# Side-chain chemistry at a minibinder interface with FliS

This site on the flagellar protein FliS poses a problem of mixed chemistry. Its mostly helical surface sets valine, leucine, proline and tyrosine among polar groups and charges of both signs. A binder has to cover the nonpolar parts while leaving their polar neighbours either a partner or access to water.

Target sequence: MALPKNQRYVQPQNVREAMEVIQDLFNQYRHEPLTQQLLNYHLGLIQRLQTDIYVTAVKENDPQQLKQLDGMIEAMKTWTQIRTANRPFNAKMKNFKLVSSNRPKFKKHSHKIKGQHNFHAARH

The starting design is a helical minibinder of 67 residues: MSYEELIEYLIEIRRRVNRAGQAGDVRELYRLRREAREIAENPDLPEIARLFAKHIMMMIEEFLAMQ

Folding the sequences together gives this model.
Amino acid sequence: MALPKNQRYVQPQNVREAMEVIQDLFNQYRHEPLTQQLLNYHLGLIQRLQTDIYVTAVKENDPQQLKQLDGMIEAMKTWTQIRTANRPFNAKMKNFKLVSSNRPKFKKHSHKIKGQHNFHAARH
Amino acid sequence: MSYEELIEYLIEIRRRVNRAGQAGDVRELYRLRREAREIAENPDLPEIARLFAKHIMMMIEEFLAMQ
Repeated sequence: MALPKNQRYVQPQNVREAMEVIQDLFNQYRHEPLTQQLLNYHLGLIQRLQTDIYVTAVKENDPQQLKQLDGMIEAMKTWTQIRTANRPFNAKMKNFKLVSSNRPKFKKHSHKIKGQHNFHAARH
Repeated sequence: MSYEELIEYLIEIRRRVNRAGQAGDVRELYRLRREAREIAENPDLPEIARLFAKHIMMMIEEFLAMQ
């Protein structure tokens, strides 16, 4: 399988950009079958957050950003624990923290869709 | 110790944590946890340094849980 490793990961200019890229990647793969390749990819992203990205974040000297990075790392480690225990993962990452899956039971047939593709990049 | 020196000290502590964790050196992990805790719990130190020290403590706990 051609894992989309670093092909989608553009080298970020700053910590915020790196966190946003990794959050988007996580949200894309969070429900994929847990192969060894996916697990290794996920652990590699955590390692980057904990190593070079973390030191850069410390040097940027922004306590709120560093707290967000801490929360993001914990969120991604939580995914690892849940998925490797073969339990369902019912969350997504938003603003660098886990939020419950926002998929309530369907609303009664609201088929009139006026806002074109509410999130064009994420409609797939 | 200047702010920059404190941060470099914590970077070195983190490196030692990784080495001790990879080696299964539990005694060193406990010693490093104590060193990080002193920084994390010192209200006279900058918030960034205290957060970084707490992060290092979490890394240590993860290594210890694998032993």

All structures here are computed, and every verdict on binding is a prediction from a modelled interface, with nothing measured.

The binder meets FliS with helices 1 and 3. In the starting model, helix 1 presents Y3, I7, I11 and R14, and helix 3 presents E47, I48, L51, F52, H55 and E62. Each step mutates the parent, meaning the best design so far, and is compared with it.

## Step 1: I11L

I11L gives a predicted binder about equal to the parent. On helix 1, isoleucine and leucine both rest against target V55, so this contact appears to tolerate a change in branching. The parent keeps I11.

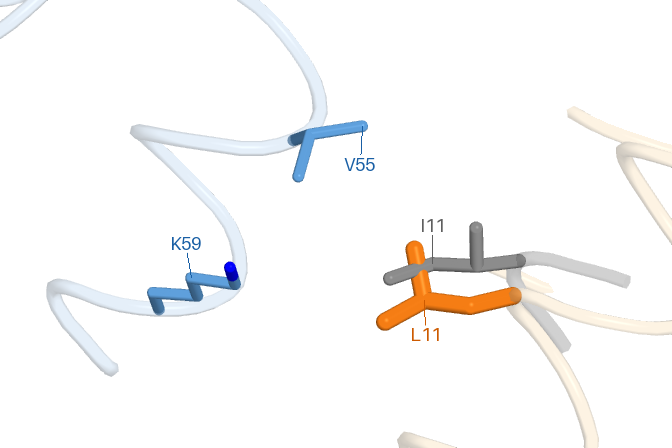
I11L beside target V55 and K59, with the old side chain in gray, the new one in orange and target residues in blue. In every panel, a dashed line is a polar contact in that particular model; some don't hold up in repeat predictions, and the text doesn't count them.

## Step 2: F52H

With F52H, the design is a poorer predicted binder. Either ring reaches from helix 3 to target Y54 and V58, and binder R14 gains a contact with target V55. Histidine is smaller and more polar, which probably makes it a less suitable cover for this hydrophobic patch. F52 stays.

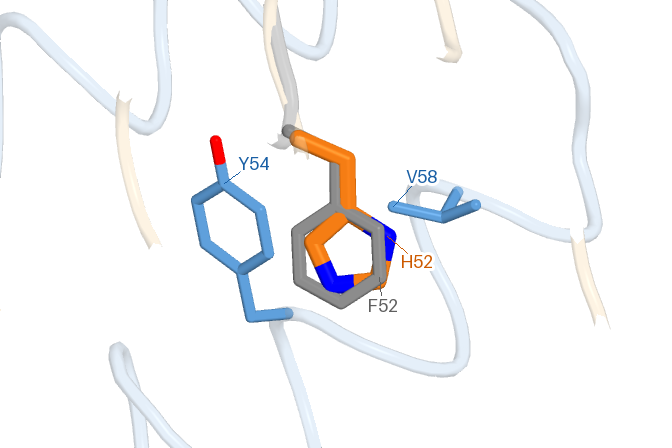
F52H with target Y54 and V58.

## Step 3: E47R

The charge reversal E47R makes a poorer predicted binder and is dropped. The helix 3 glutamate lies against target P63 and forms a salt bridge with target K67. Arginine still meets P63 but brings a positive charge close to K67, and binder L51 loses contact with that lysine. Repulsion is a plausible cause.

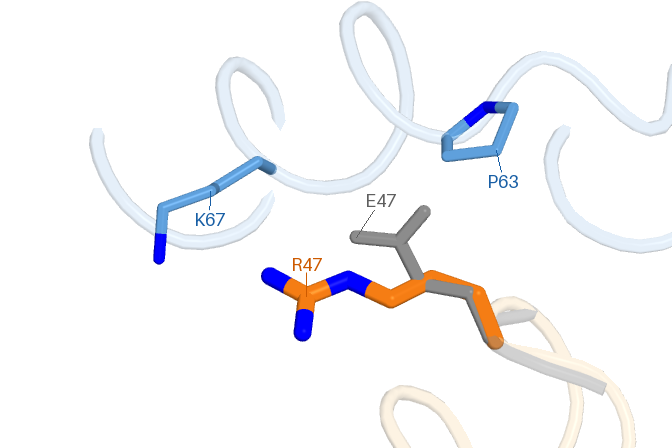
E47R with target P63 and K67.

## Step 4: L51F

L51F is a far poorer predicted binder. The leucine on helix 3 touches target P63, L66 and K67, whereas phenylalanine misses P63. Binder E47 also loses P63, and binder R14 gives up its hydrogen bond to the backbone of target Q50 while picking up target V55. These scattered changes suggest that the bulky ring disturbs how the binder sits.

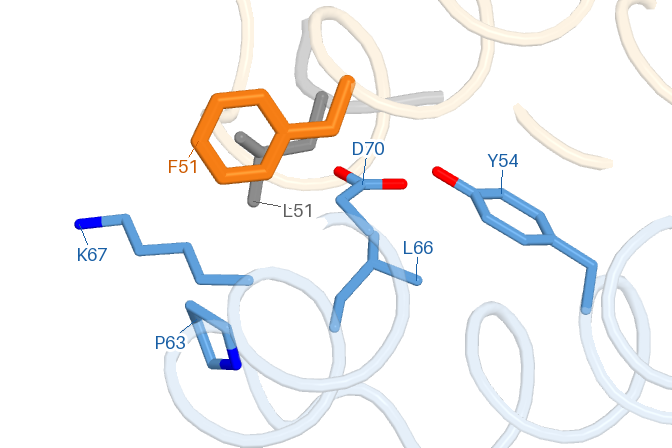
L51F among target Y54, P63, L66, K67 and D70.

## Step 5: L51V

Shortening the same side chain with L51V yields a poorer predicted binder. Valine reaches only target L66, and binder E47 again loses target P63. With both a larger and a smaller residue falling behind, leucine seems to have the length and shape this spot needs, and it remains.

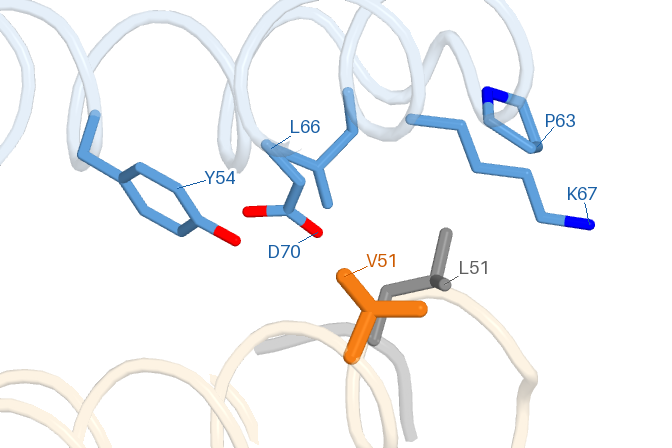
L51V among target Y54, P63, L66, K67 and D70.

## Step 6: I48L

I48L produces a far poorer predicted binder and is not kept. From helix 3, either isomer nestles among target V58, N61, D62, P63 and L66, where a loop joins two helices. The unchanged contacts do not explain the loss, though a close fit to isoleucine's shape is one possibility.

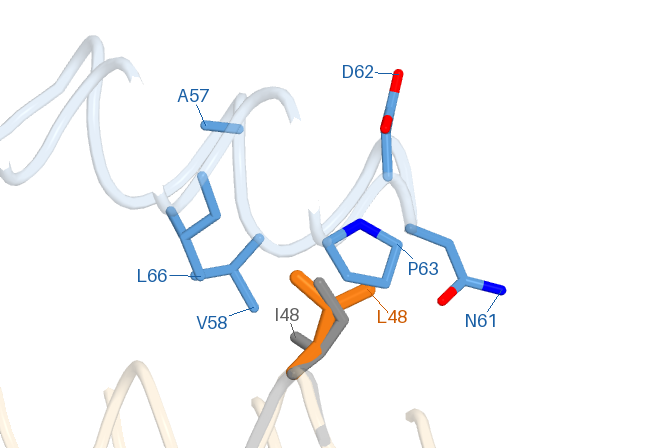
I48L with target A57, V58, N61, D62, P63 and L66.

## Step 7: I48M+E62Q

Together, I48M+E62Q make a far poorer predicted binder. Methionine replaces the branched residue at the target loop with a flexible chain, and glutamine removes the charge that pairs with target K77. The variant cannot be placed reliably on FliS, so its contacts are unknown, and neither mutation can be blamed alone. The parent stands.

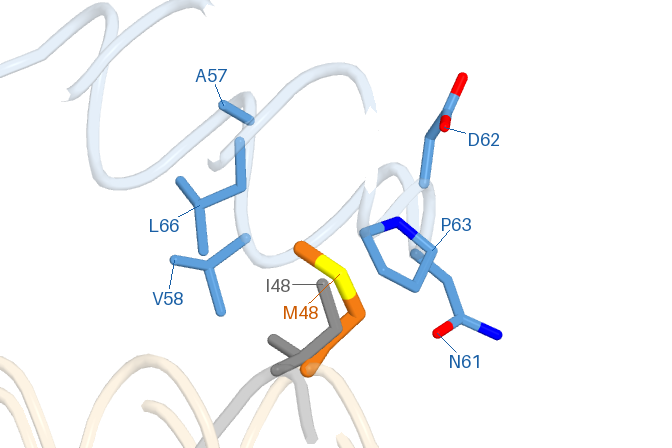
I48M with target A57, V58, N61, D62, P63 and L66.

## Step 8: Y3K

Y3K is a better predicted binder and becomes the parent. Near the start of helix 1, both tyrosine and lysine hydrogen-bond to target N61, so the contacts offer no clear reason for the gain.

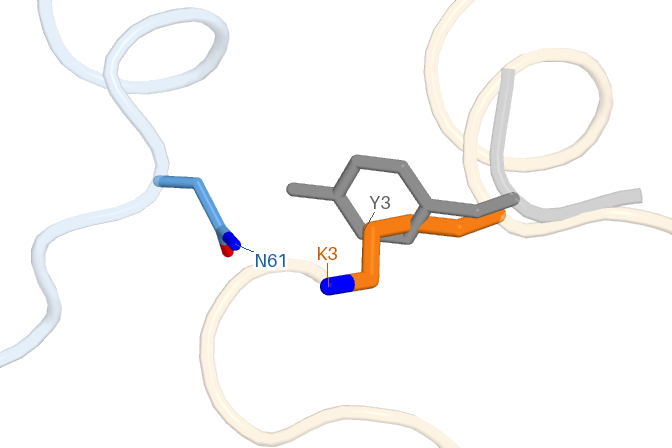
Y3K beside target N61, with the old binder laid onto the new pose.

## Step 9: E47V+E62D

The pair E47V+E62D gives a far poorer predicted binder, and neither mutation is kept. Valine retains the contact with target P63 but cannot form the salt bridge to K67. Further along helix 3, aspartate still pairs with target K77. The lost bridge, the shorter acid or their combination could be responsible.

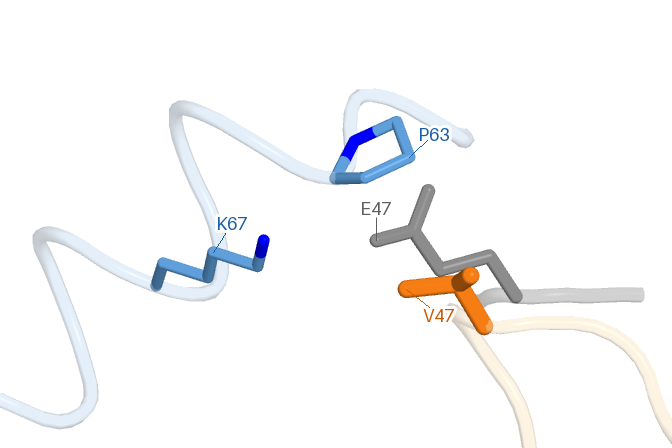
E47V with target P63 and K67.

## Step 10: N18M

N18M leaves predicted binding about the same. Neither asparagine nor methionine at this helix 1 position holds a steady contact with FliS, which fits the lack of effect. The parent keeps N18.

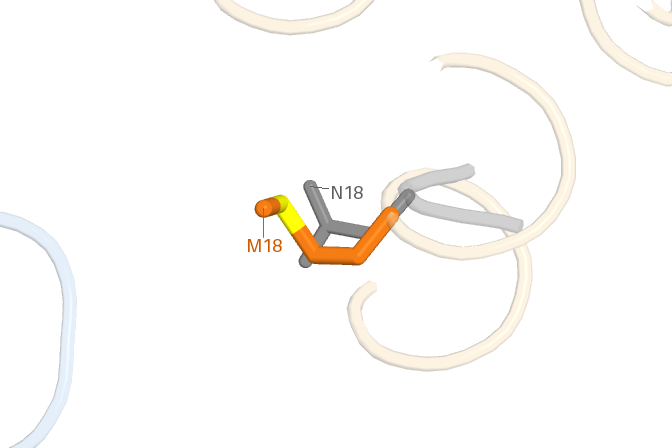
N18M, with no target residue close enough to be drawn.

## Step 11: I48A

With I48A, the design is a far poorer predicted binder. Alanine only grazes target V58, N61, P63 and L66, where isoleucine sits snugly. A lone methyl group probably leaves this space underfilled, and closer contact between binder K3 and target N61 does not compensate. I48 stays.

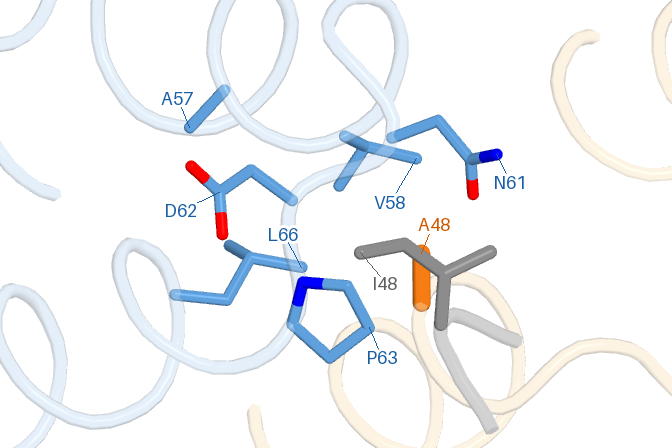
I48A with target A57, V58, N61, D62, P63 and L66.

## Step 12: K3W

As a predicted binder, K3W is comparable to the parent. Lysine's hydrogen bond to target N61 gives way to an indole lying against the same residue. One interaction may substitute for the other, and a positive charge seems unnecessary here. K3 is retained.

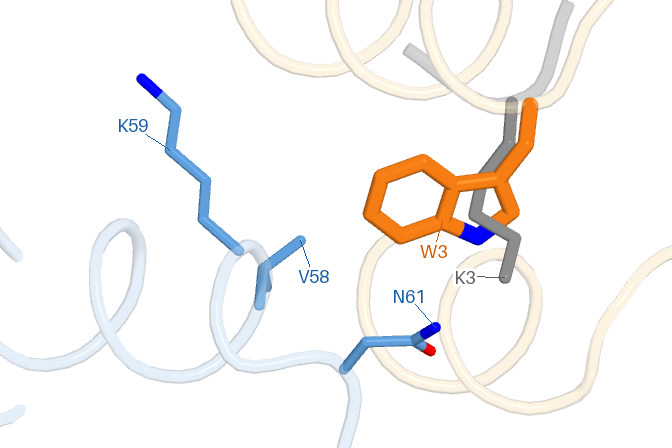
K3W with target V58, K59 and N61.

## Step 13: E8V+I48V

E8V+I48V is a far poorer predicted binder and is set aside. In the parent, E8 on helix 1 only brushes target K59, while I48 sits against the target loop. No dependable bound structure emerges for the variant. The other results at position 48 make the smaller valine a suspect, but its effect is not separated from that of E8V.

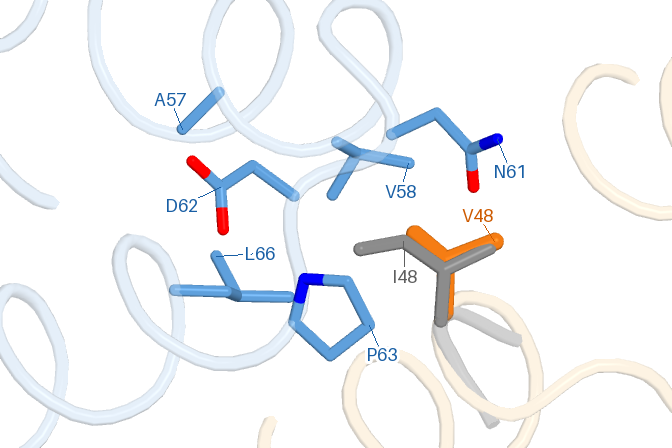
I48V with target A57, V58, N61, D62, P63 and L66, the variant laid onto the earlier design's pose.

## Step 14: N18M+M58R

N18M+M58R makes a better predicted binder, and both mutations pass into the parent. On helix 3, binder M58 has no stable partner, whereas arginine forms a salt bridge with target D70. Position 18 still makes no steady contact. Since N18M alone changes little in the same background, the gain most likely comes from M58R and its new charge pair.

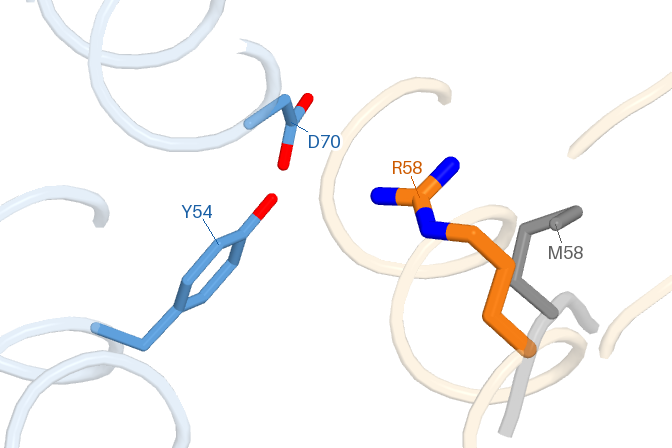
M58R with target Y54 and D70.

## Step 15: R14F

R14F gives a better predicted binder and is carried forward. The helix 1 arginine touches target T51 and hydrogen-bonds to the backbone of Q50 and T51. Phenylalanine gives up those bonds and lies across target T51 and V55.

Elsewhere, binder M18 now meets target T51, binder M59 meets target Q50, and binder E62 hydrogen-bonds to Q50. The ring plausibly suits the methyl groups of threonine and valine and lets this end of the interface settle closer.

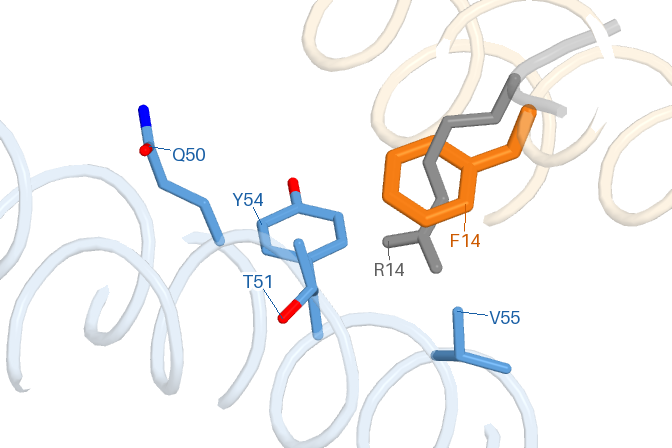
R14F with target Q50, T51, Y54 and V55.

## Step 16: E62D

Predicted binding is essentially unchanged by E62D. The shorter acid keeps the salt bridge to target K77 and loses the hydrogen bond to target Q50, which suggests that this bond adds little. The parent keeps E62.

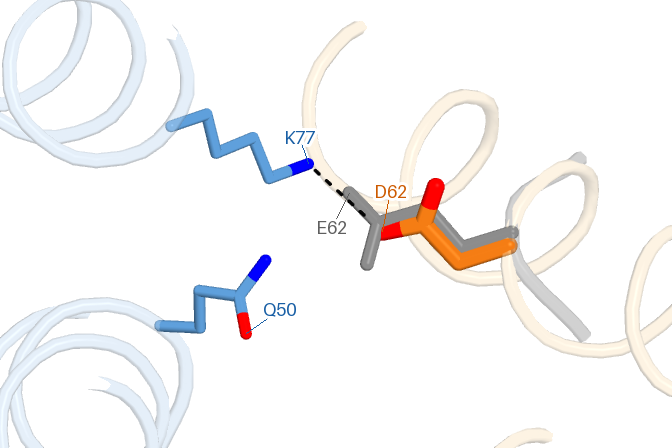
E62D with target Q50 and K77.

## Step 17: E47I

E47I is about as good a predicted binder as the parent, which retains E47. Isoleucine keeps the contact with target P63 without bridging to K67. Binder I48 trades target L66 for D62, and binder L51 loses target P63.

The bridge therefore looks dispensable in this parent. Steps 16 and 17 leave the large loss with E47V+E62D unexplained, since that variant has a different residue at 47, combines two mutations and comes from an earlier parent.

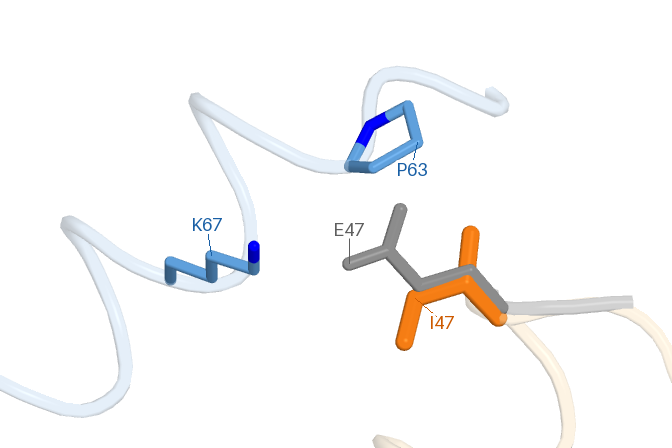
E47I with target P63 and K67.

## Step 18: K3R+M59S

K3R+M59S comes out level with the parent as a predicted binder and is not adopted. Arginine preserves the hydrogen bond to target N61 and also leans against it, while serine on helix 3 loses methionine's contact with target Q50. Binder I11 gains target K59, and binder M18 loses target T51. The mutations may each be neutral or may offset one another.

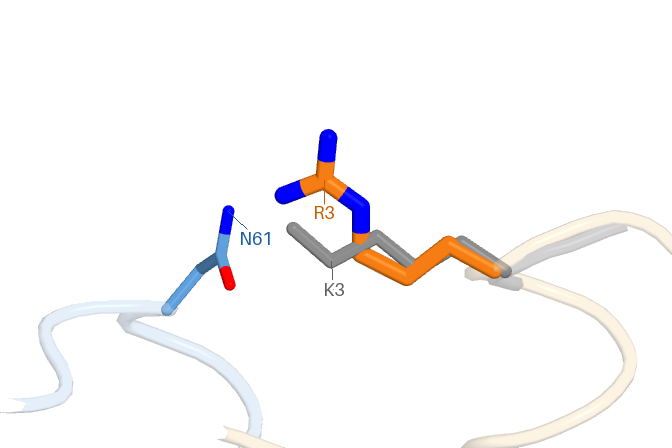
K3R beside target N61.

## Y3K+R14F+N18M+M58R

The best design of the series carries Y3K+R14F+N18M+M58R. It is a far better predicted binder than the start, and its interface is modelled with confidence.

Final sequence: MSKEELIEYLIEIFRRVMRAGQAGDVRELYRLRREAREIAENPDLPEIARLFAKHIMRMIEEFLAMQ

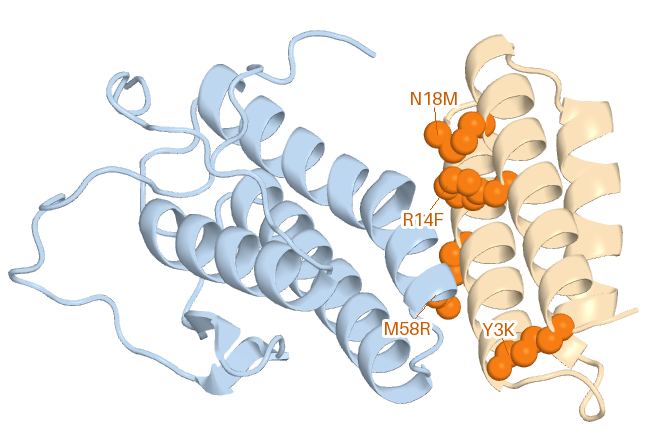
The final complex, with the target in pale blue, the binder in pale orange and the side chains that differ from the start as orange spheres.

## What FliS wants from a binder

The predictions favor a closely fitted hydrophobic centre on binder helix 3: isoleucine at 48 against target V58, N61, P63 and L66, leucine at 51 against target P63, L66 and K67, and phenylalanine at 52 over target Y54 and V58. On helix 1, they favor extending this nonpolar cover with phenylalanine at 14 over target T51 and V55, beside isoleucine or leucine at 11.

Around that centre, they favor arginine at binder position 58 to pair with target D70. In the final background, either acid at 62 can pair with target K77, and 47 accepts glutamate or isoleucine. At position 3, facing target N61, lysine is preferred to tyrosine, and tryptophan does about as well as lysine.

The predictions argue against reshaping or shrinking I48, placing phenylalanine or valine at 51, putting a polar ring at 52, or bringing a positive charge at 47 near target K67. The combination E47V+E62D is also best avoided.